Q: One glutamate on a target helix takes much of the contact from a nanobody's second binding loop. What makes that nanobody hold better? The target is a YgjP-like metallopeptidase domain-containing protein from Anaerostipes, possibly one domain of a longer chain. Here are the two sequences.

Target: MDQALDYEVIYSGRKTLAVTVTADGRVVVRAPERFPKSEIRRFIEDKQDWIRHHMKLSAERKRNQKKIRMTAEERENYKKEAKTVITRLCRIYAEQMGVSCGKITIREQKTRWGSASSRGNLNFNWKLILMPRKVLEYVVVHELAHLKVMNHSPAFYEAVAQYMPDYEQPKTWLSKHGAEYNIHLIS

Starting nanobody: QVQLQESGGGLVQAGGSLRLSCAASGTIFSFNPMGWYRQAPGKEREFVAAIRVSGTTKYADSVKGRFTISRDNAKNTVYLQMNSLKPEDTAVYYCAVDTTYLIGVLGADYWGQGTQVTVSS

Modelled complex:
């Protein structure tokens, strides 16, 4: 009736088991060194519904990937737009949040939407300008909050919620739809 | 809620010129691309031109070289200078907040009332 799950096991110096479903639908279990295979199998069986659900989501995302066509010149124009708009948003939110931000850089990374350095320099993916404005604002607030709290603890999300109480909506949207933004350059 | 006010439409002979204006609120103007669309009777509304917050522009192929979009940040106003007008440019022209929110979604979030441009042969 049910097919057995195929999975990879990667052993490391971790203390706990973890399972992920990759963007291409592979199931990867990360386990402590010498962790019993029977316990890994039991873990996978216990998580089977979660794993199969995320495999289905991964397959749907792959089928639904958007192919956004633009010229190299148009991409540069969007990067200029992203720099202008994100810089304005950063200044507004930084003042509200009581932080100082350093250099703001627009990046072409495929999977990371933003980052903050310990020196207060911020990076943002240019593709954010193509997304709903609330998602762009969430990423700005998220990275500015790192200037107060570096990890993703409950205190971090409390800081985000102080300035964006509905942050869960854009966060969920980005997790679900962000990987759909694939740029195909034409001429 | 969002008020976009177009002006400058009218009747003009082929080969003539018109300049359309669209005023918007400062907040809309500061954070959003703005543009122009047009709709001839019995046809779908079509993209004409857009200008981004950064000042970069995009034009429909049918108007390149004849139309120029610009913005005046002090007046929160977008202009469409239309030169070398042809009868096929006859349409209602709409100012719009033209964004790149969802790729593949044609159209804009906010529209003006429209202004008639008629080009006689």
């Amino acid at each position: 009736m049910d097919q057995a799950l195929d999975y990879e096991v990667i052993y490391s110096g971790r203390k706990t088991l973890a399972v992920t479903v990759t963007a291409d639908g592979r199931v990867v279990v990360r386990a402590p060194e010498r962790f019993p295979k029977s316990e890994i199998r039991r873990f996978i069986e216990d998580k089977q519904d979660w794993i199969r659900h995320h495999m289905k989501l991964s397959a749907e995302r792959k089928r639904n990937q958007k192919k956004i066509r633009m010229t190299a010149e148009e991409r540069e124009n969007y990067k200029k737009e992203a720099k202008t708009v994100i810089t304005r948003l950063c200044r507004i939110y930084a003042e509200q949040m009581g932080v100082s931000c350093g250099k703001i850089t627009i990046r072409e990374q495929k999977t990371r939407w933003g980052s903050a350095s310990s020196r207060g320099n911020l990076n943002f993916n240019w593709k954010l300008i193509l997304m709903p404005r609330k998602v762009l604002e969430y990423v700005v607030v998220h990275e500015l909050a790192h200037l107060k709290v570096m990890n993703h603890s409950p205190a971090f999300y409390e800081a985000v919620a102080q300035y964006m109480p509905d942050y869960e909506q854009p966060k969920t949207w980005l997790s679900k739809h962000g990987a759909e933004y694939n740029i195909h350059l034409i001429s | 809620q969002v008020q976009l006010q177009e002006s400058g439409g009218g009747l003009v002979q082929a080969g003539g010129s018109l300049r359309l204006s669209c005023a918007a609120s400062g907040t809309i103007f500061s954070f959003n691309p703005m543009g122009w669309y047009r709709q001839a009777p019995g046809k779908e509304r079509e993209f004409v031109a857009a200008i981004r917050v950064s000042g970069t522009t995009k034009y429909a192929d049918s108007v390149k070289g004849r139309f120029t979009i610009s913005r005046d940040n002090a007046k929160n106003t977008v202009y469409l200078q239309m030169n070398s007008l042809k009868p096929e440019d006859t349409a209602v022209y709409y100012c719009a907040v033209d964004t790149t929110y969802l790729i593949g979604v044609l159209g804009a979030d906010y529209w003006g009332q429209g202004t008639q441009v008629t080009v006689s042969s």

A: The glutamate is Glu81 of the target. The poses and outcomes discussed here are all computed, and no experiment stands behind them. Numbering is sequential along each chain shown, not an antibody scheme.

In the starting model, the nanobody's CDR2 lies along the target helix that holds Glu81. Arg52 and Val53 pack against Glu81, and Val53 also reaches Val85. The backbones of Val53 and Ser54 hydrogen-bond to Glu81, as does the Ser54 side chain, while Ser54 also rests on Lys80 and Thr56 on Asn77. In CDR1, Phe31 sits among Arg88, Leu89 and Ile92 of the target, and its backbone bonds to Arg133. The backbone of Ser30 bonds to Arg88.

Q: Start in CDR1, with p.Asn32Leu. Would it likely compromise the nanobody's hold on the target?

A: Yes, the hold is predicted to weaken, so the parent sequence stays as it is. Asn32 makes only a slight contact with the target's Arg133, and the model gives Leu32 no dependable placement. A plausible reason is polarity: leucine cannot offer the charged arginine the polar partner that asparagine can.

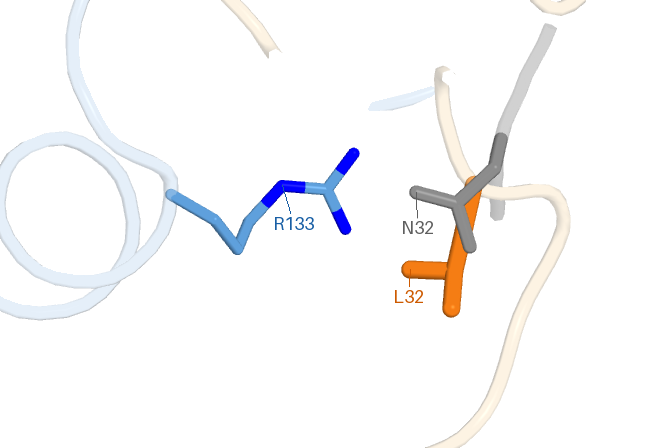
Close-up of p.Asn32Leu near target residue Arg133, with the old side chain in gray, the new one in orange and the target in blue. Dashes in these pictures mark polar contacts in a single prediction; the description keeps to bonds found in a majority of the models.

Q: Now take one edit in CDR2 and one in CDR3 together: p.Arg52Phe + p.Tyr101Met. What is the expected outcome relative to the parent sequence?

A: Likely improved, and this variant becomes the parent sequence. Arg52 packs on Glu81 of the target; Phe52 covers Tyr78 as well. Tyr101 only grazes Leu130 and Arg133, whereas Met101 packs on Tyr78, Glu81 and Ile129, and its backbone bonds to Tyr78. The pose also shifts. The gain may come from the added nonpolar surface near Tyr78 and Ile129, but the pair doesn't show how much each edit contributes.

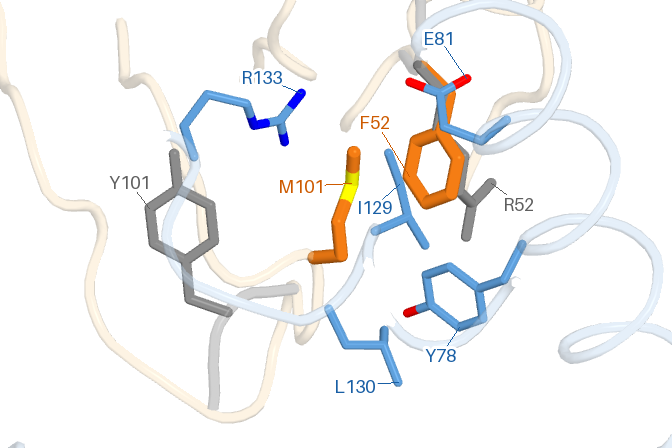
Close-up of p.Arg52Phe + p.Tyr101Met, the old binder laid onto the new pose, with target residues Tyr78, Glu81, Ile129, Leu130 and Arg133.

Q: Next is p.Ser30Phe + p.Phe52Leu, spanning CDR1 and CDR2. Which direction does binding move?

A: Nowhere much; it is predicted to stay flat, and the parent sequence is kept. Phe30 retains the backbone bond to the target's Arg88 and adds packing on Arg88 and Ile92. Leu52 still touches Glu81 but loses Tyr78. A gain at one position may be offsetting a loss at the other, though the pose shifts and the pair can't settle it.

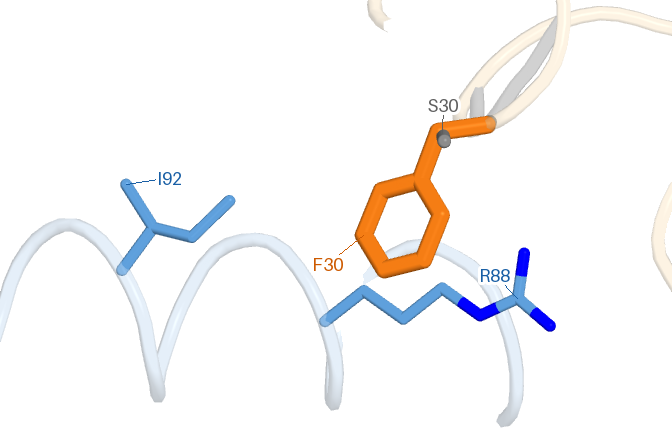
Close-up of p.Ser30Phe, from the variant that also carries p.Phe52Leu, with target residues Arg88 and Ile92.

Q: Further along CDR3 is p.Leu106Ile. Would that likely compromise the hold?

A: Unlikely; the hold probably stays about the same, so the edit is not carried forward. Neither Leu106 nor Ile106 keeps a steady contact with the target, although the pose moves. The two side chains are equally greasy and nearly the same size, which fits a flat result.

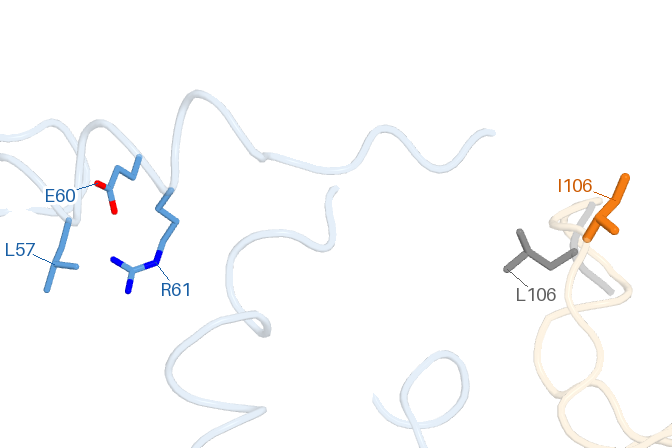
Close-up of p.Leu106Ile with target residues Leu57, Glu60 and Arg61.

Q: Back in CDR2, consider p.Val53Tyr. What is the expected outcome relative to the parent sequence?

A: Likely impaired, and by a wide margin, so Val53 remains. Tyr53 keeps the backbone bond to the target's Glu81 and the packing on Val85, but trades its packing on Glu81 for Thr84. The pose shifts around it: Ser30 loses its backbone bond to Arg88 and Ser54 leaves Lys80. A new salt bridge between the nanobody's Lys58 and the target's Glu74 doesn't rescue the prediction. Tyrosine's bulk is the likely problem in a spot that valine fills.

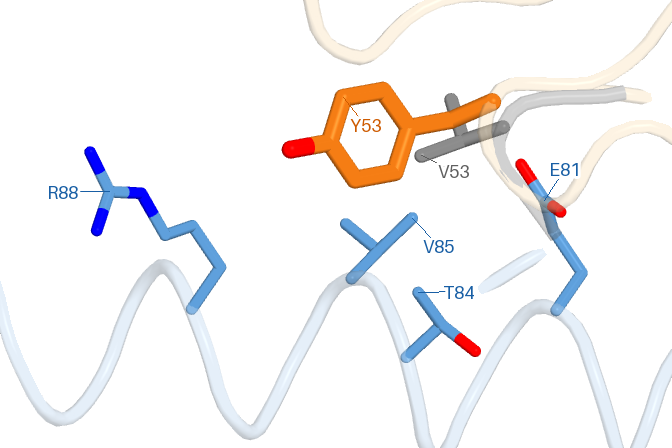
Close-up of p.Val53Tyr with target residues Glu81, Thr84, Val85 and Arg88.

Q: One position earlier is p.Phe52His. Which direction does binding move?

A: Downward, according to the prediction, and Phe52 stays in the parent sequence. His52 still packs on the target's Tyr78 and Glu81, so the list of contacts alone doesn't account for the drop. Histidine's ring is more polar than phenylalanine's, and may gain less from being buried there.

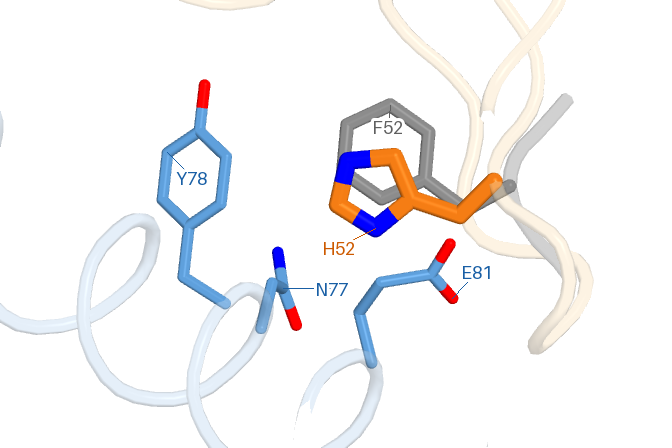
Close-up of p.Phe52His with target residues Asn77, Tyr78 and Glu81.

Q: And p.Val53Thr, a swap of similar size? Would it likely compromise the hold?

A: Yes, it is expected to weaken binding, and valine is retained. Thr53 keeps the backbone bond to the target's Glu81 and adds one from its side chain, yet it no longer packs on Val85. Elsewhere the shifted pose brings Phe52 onto Asn77 and Lys58 into a salt bridge with Glu74. Those additions are not enough in the prediction, perhaps because threonine is more polar and suits Val85 less well.

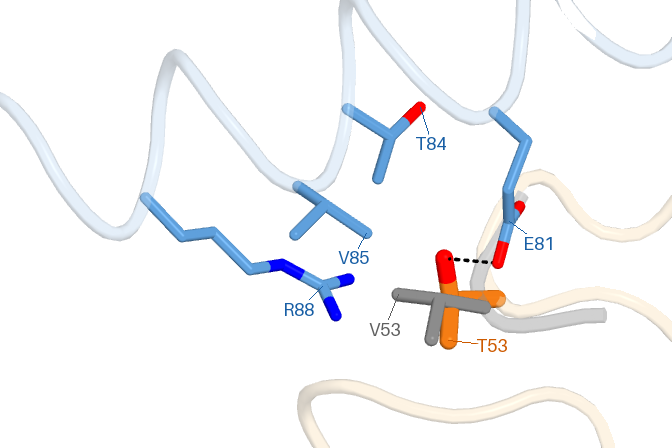
Close-up of p.Val53Thr with target residues Glu81, Thr84, Val85 and Arg88.

Q: In CDR3, p.Val105Ala trims a side chain. What is the expected outcome relative to the parent sequence?

A: Likely comparable, so the parent sequence doesn't change. Neither Val105 nor Ala105 has a steady contact with the target. With nothing at the interface to lose, a smaller side chain makes little predicted difference.

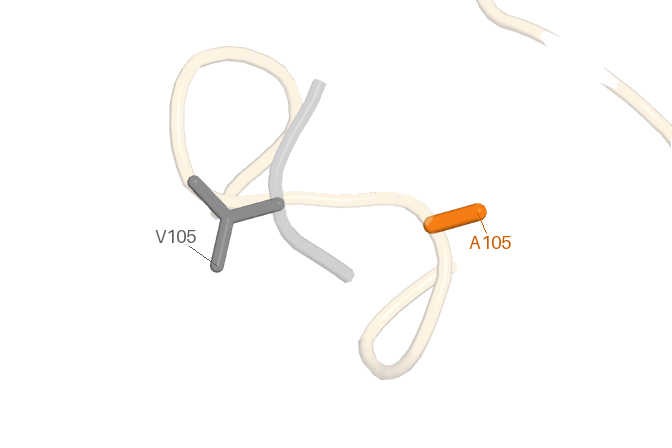
Close-up of p.Val105Ala, the old binder laid onto the new pose, with no target residue close enough to be drawn.

Q: Two neighbours in CDR2 change together in p.Val53Thr + p.Ser54Glu. Which direction does binding move?

A: Steeply downward in the prediction, and neither edit is kept. In the parent sequence, Val53 and Ser54 both bond to the target's Glu81, and Ser54 also packs on Lys80 and Glu81. The variant's model is too uncertain to say what replaces those contacts. Threonine alone is predicted to cost less than this pair, so Glu54 may add to the harm: it sets a second negative charge near Glu81.

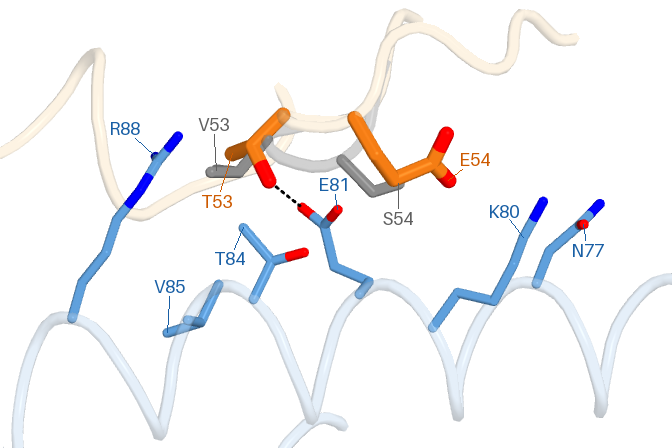
Close-up of p.Val53Thr + p.Ser54Glu with target residues Asn77, Lys80, Glu81, Thr84, Val85 and Arg88.

Q: Now p.Phe31Ser + p.Ser54Lys, one edit in CDR1 and one in CDR2. Would this likely compromise the hold?

A: Yes, severely by the prediction, and the parent sequence stands. Phe31 packs on Arg88, Leu89 and Ile92 of the target, while Ser54 contacts Lys80 and Glu81. Neither replacement can be placed reliably. Serine is too small and polar to fill in for a buried phenylalanine, which may contribute, but the pair leaves the blame undivided.

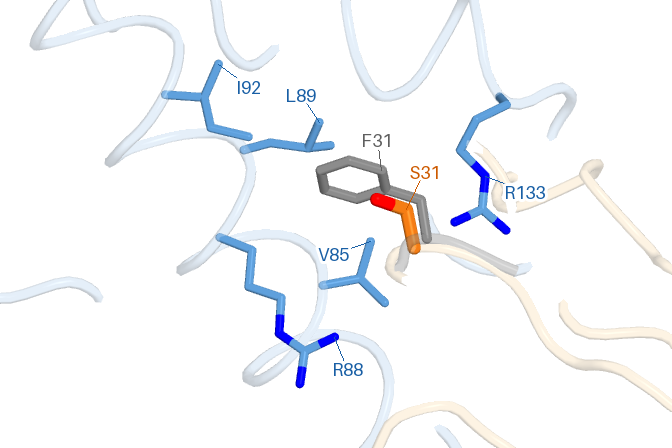
Close-up of p.Phe31Ser, from the variant that also carries p.Ser54Lys, laid onto the parent's pose with target residues Val85, Arg88, Leu89, Ile92 and Arg133.

Q: Another pair across the same loops is p.Asn32Asp + p.Ser54His. What is the expected outcome relative to the parent sequence?

A: Likely impaired, so both original residues stay. On paper the contacts look richer: Asp32 forms a salt bridge with the target's Arg133, and His54 keeps its bonds to Glu81 while packing on Asn77, Lys80, Glu81 and Thr84. Phe31 also gains Val85 as the pose shifts. The contacts don't explain the loss, and the pair doesn't reveal which edit is responsible.

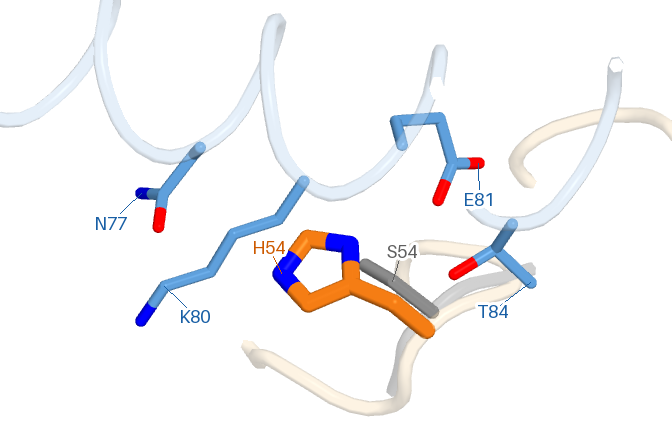
Close-up of p.Ser54His, from the variant that also carries p.Asn32Asp, with target residues Asn77, Lys80, Glu81 and Thr84.

Q: Near the end of CDR3, p.Asp109Ile replaces a charge with a greasy side chain. Which direction does binding move?

A: Nowhere that matters; it is predicted to stay level, and Asp109 is retained. Neither residue holds a steady contact with the target, even though the pose shifts. That suggests the charge at this position contributes little to the interface.

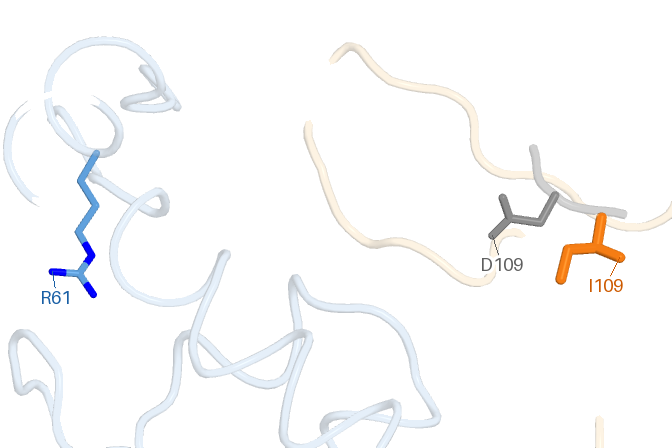
Close-up of p.Asp109Ile with target residue Arg61.

Q: Return to CDR2 for p.Val53His. Would it likely compromise the hold?

A: Yes, by a large predicted margin, and Val53 stays. Valine's packing on the target's Glu81 and Val85 has no dependable counterpart, because the model cannot place His53 with any certainty. Histidine is both larger and more polar than valine, a poor match for Val85.

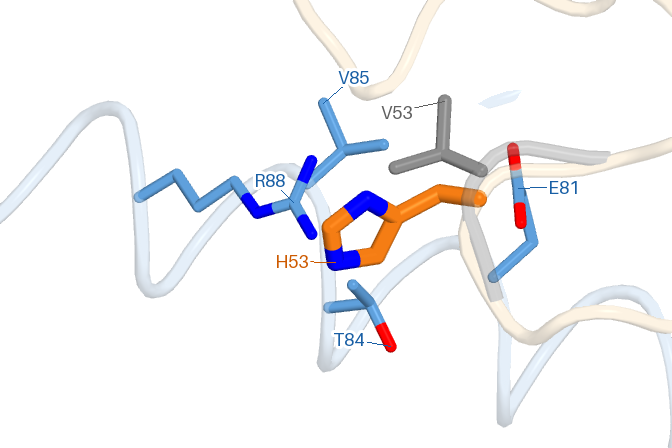
Close-up of p.Val53His laid onto the parent's pose, with target residues Glu81, Thr84, Val85 and Arg88.

Q: In CDR3, p.Met101Ala cuts a long side chain down to a methyl group. What is the expected outcome relative to the parent sequence?

A: Likely improved, so Ala101 enters the parent sequence. Met101 packs on Tyr78, Glu81 and Ile129 of the target, with a backbone bond to Tyr78. Ala101 gives up Glu81 but still packs on Tyr78 and Ile129, and its backbone now pairs with that of Ile129. Neighbouring Thr100 gains packing on Leu130 and Met131. The smaller side chain may let the loop settle closer to this stretch of the target.

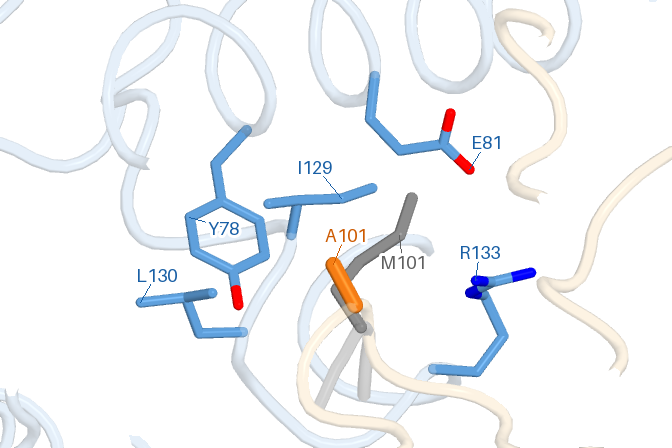
Close-up of p.Met101Ala with target residues Tyr78, Glu81, Ile129, Leu130 and Arg133.

Q: With Ala101 in place, consider p.Phe52Leu by itself. Which direction does binding move?

A: Downward in the prediction, and Phe52 is kept. Both side chains pack on the target's Glu81, but the pose shifts. Thr100 loses Leu130 and Met131, and Ser54 loses its packing on Glu81. Lys58 gains a salt bridge with Glu74, and the backbone of Ala101 a bond to Tyr78, without making up the difference. Leucine lacks phenylalanine's broad aromatic face, which may be why the loops sit less well.

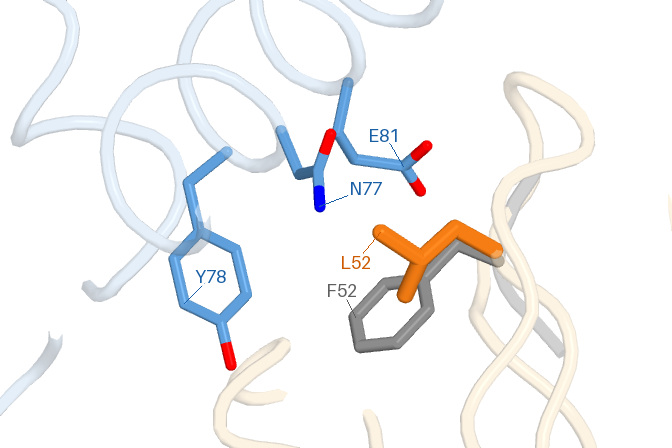
Close-up of p.Phe52Leu with target residues Asn77, Tyr78 and Glu81.

Q: And p.Ser54Lys by itself? Would it likely compromise the hold?

A: Yes, by a large predicted margin, so serine remains. Ser54 packs on Lys80 and Glu81 of the target and bonds to Glu81 through both backbone and side chain; Lys54 has no trustworthy placement. A long, positively charged chain beside Lys80 is a likely source of trouble. This result also makes lysine a probable contributor to the earlier loss with Ser31.

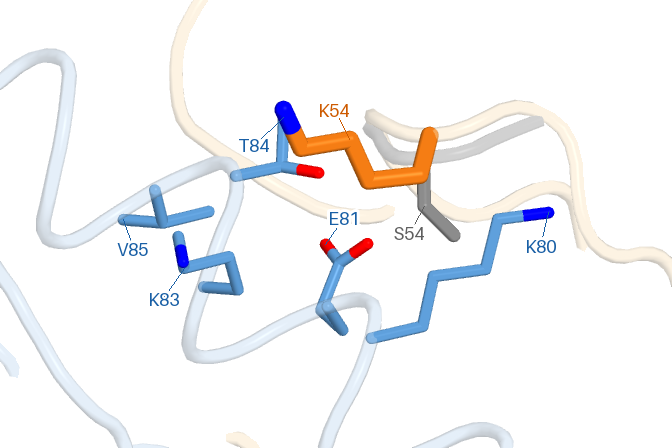
Close-up of p.Ser54Lys laid onto the parent's pose, with target residues Lys80, Glu81, Lys83, Thr84 and Val85.

Q: Back at a CDR3 position seen before, the edit is p.Leu106Arg. What is the expected outcome relative to the parent sequence?

A: Likely improved, and Arg106 is carried forward. In the current parent sequence, Leu106 packs on the target's Glu60. Arg106 leaves it and makes only slight contact with Ile68 and Tyr181, while Ser54 loses its packing on Glu81. These contacts don't explain the gain.

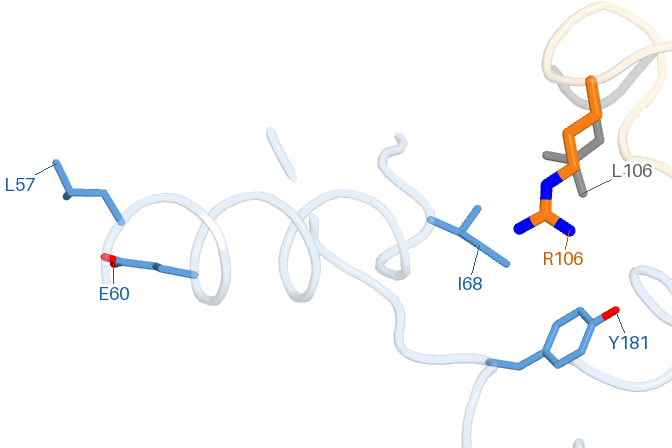
Close-up of p.Leu106Arg with target residues Leu57, Glu60, Ile68 and Tyr181.

Q: Which design ends up as the overall best, and how does it differ from the start?

A: The last variant does, carrying Phe52, Ala101 and Arg106. It is predicted to bind far better than the starting nanobody.

Overall best nanobody: QVQLQESGGGLVQAGGSLRLSCAASGTIFSFNPMGWYRQAPGKEREFVAAIFVSGTTKYADSVKGRFTISRDNAKNTVYLQMNSLKPEDTAVYYCAVDTTALIGVRGADYWGQGTQVTVSS

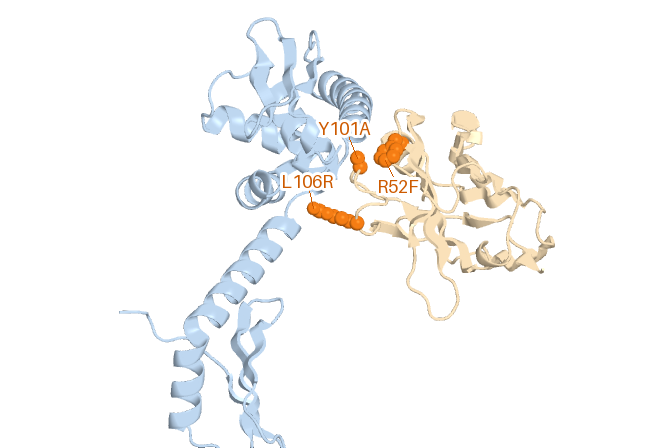
The whole final complex, target in pale blue and binder in pale orange, with the side chains that differ from the start shown as orange spheres.

Q: So what does this target want from a binder?

A: The predictions favor a CDR2 that fits closely along the helix around Glu81. Position 53 wants a small, nonpolar side chain: valine outdoes threonine, tyrosine and histidine. Position 54 wants small, neutral serine. Lysine alone is predicted to be very costly, and glutamate and histidine appear only in losing pairs. At position 52, phenylalanine beats histidine and, tested alone, leucine; its advantage over the original arginine was never isolated.

In CDR1, keeping Phe31 against Arg88, Leu89 and Ile92 looks sensible, though its only replacement came with the harmful Lys54. Asn32 is better kept than changed to leucine, and in the final model it hydrogen-bonds to Arg133. Aspartate there is unresolved, as is phenylalanine at position 30.

In CDR3, a compact residue at 101 is favored: alanine improves on methionine and lets the backbone pair with Ile129, beside Thr100 on Leu130 and Met131. Arginine at 106 is favored for reasons the contacts leave open. Positions 105 and 109 tolerated the single change tried at each.

The main things to avoid are bulk or added polarity at 53 and a positive charge at 54. Extra contacts are also no guarantee: several variants gain a salt bridge or hydrogen bond and are still predicted to bind less well.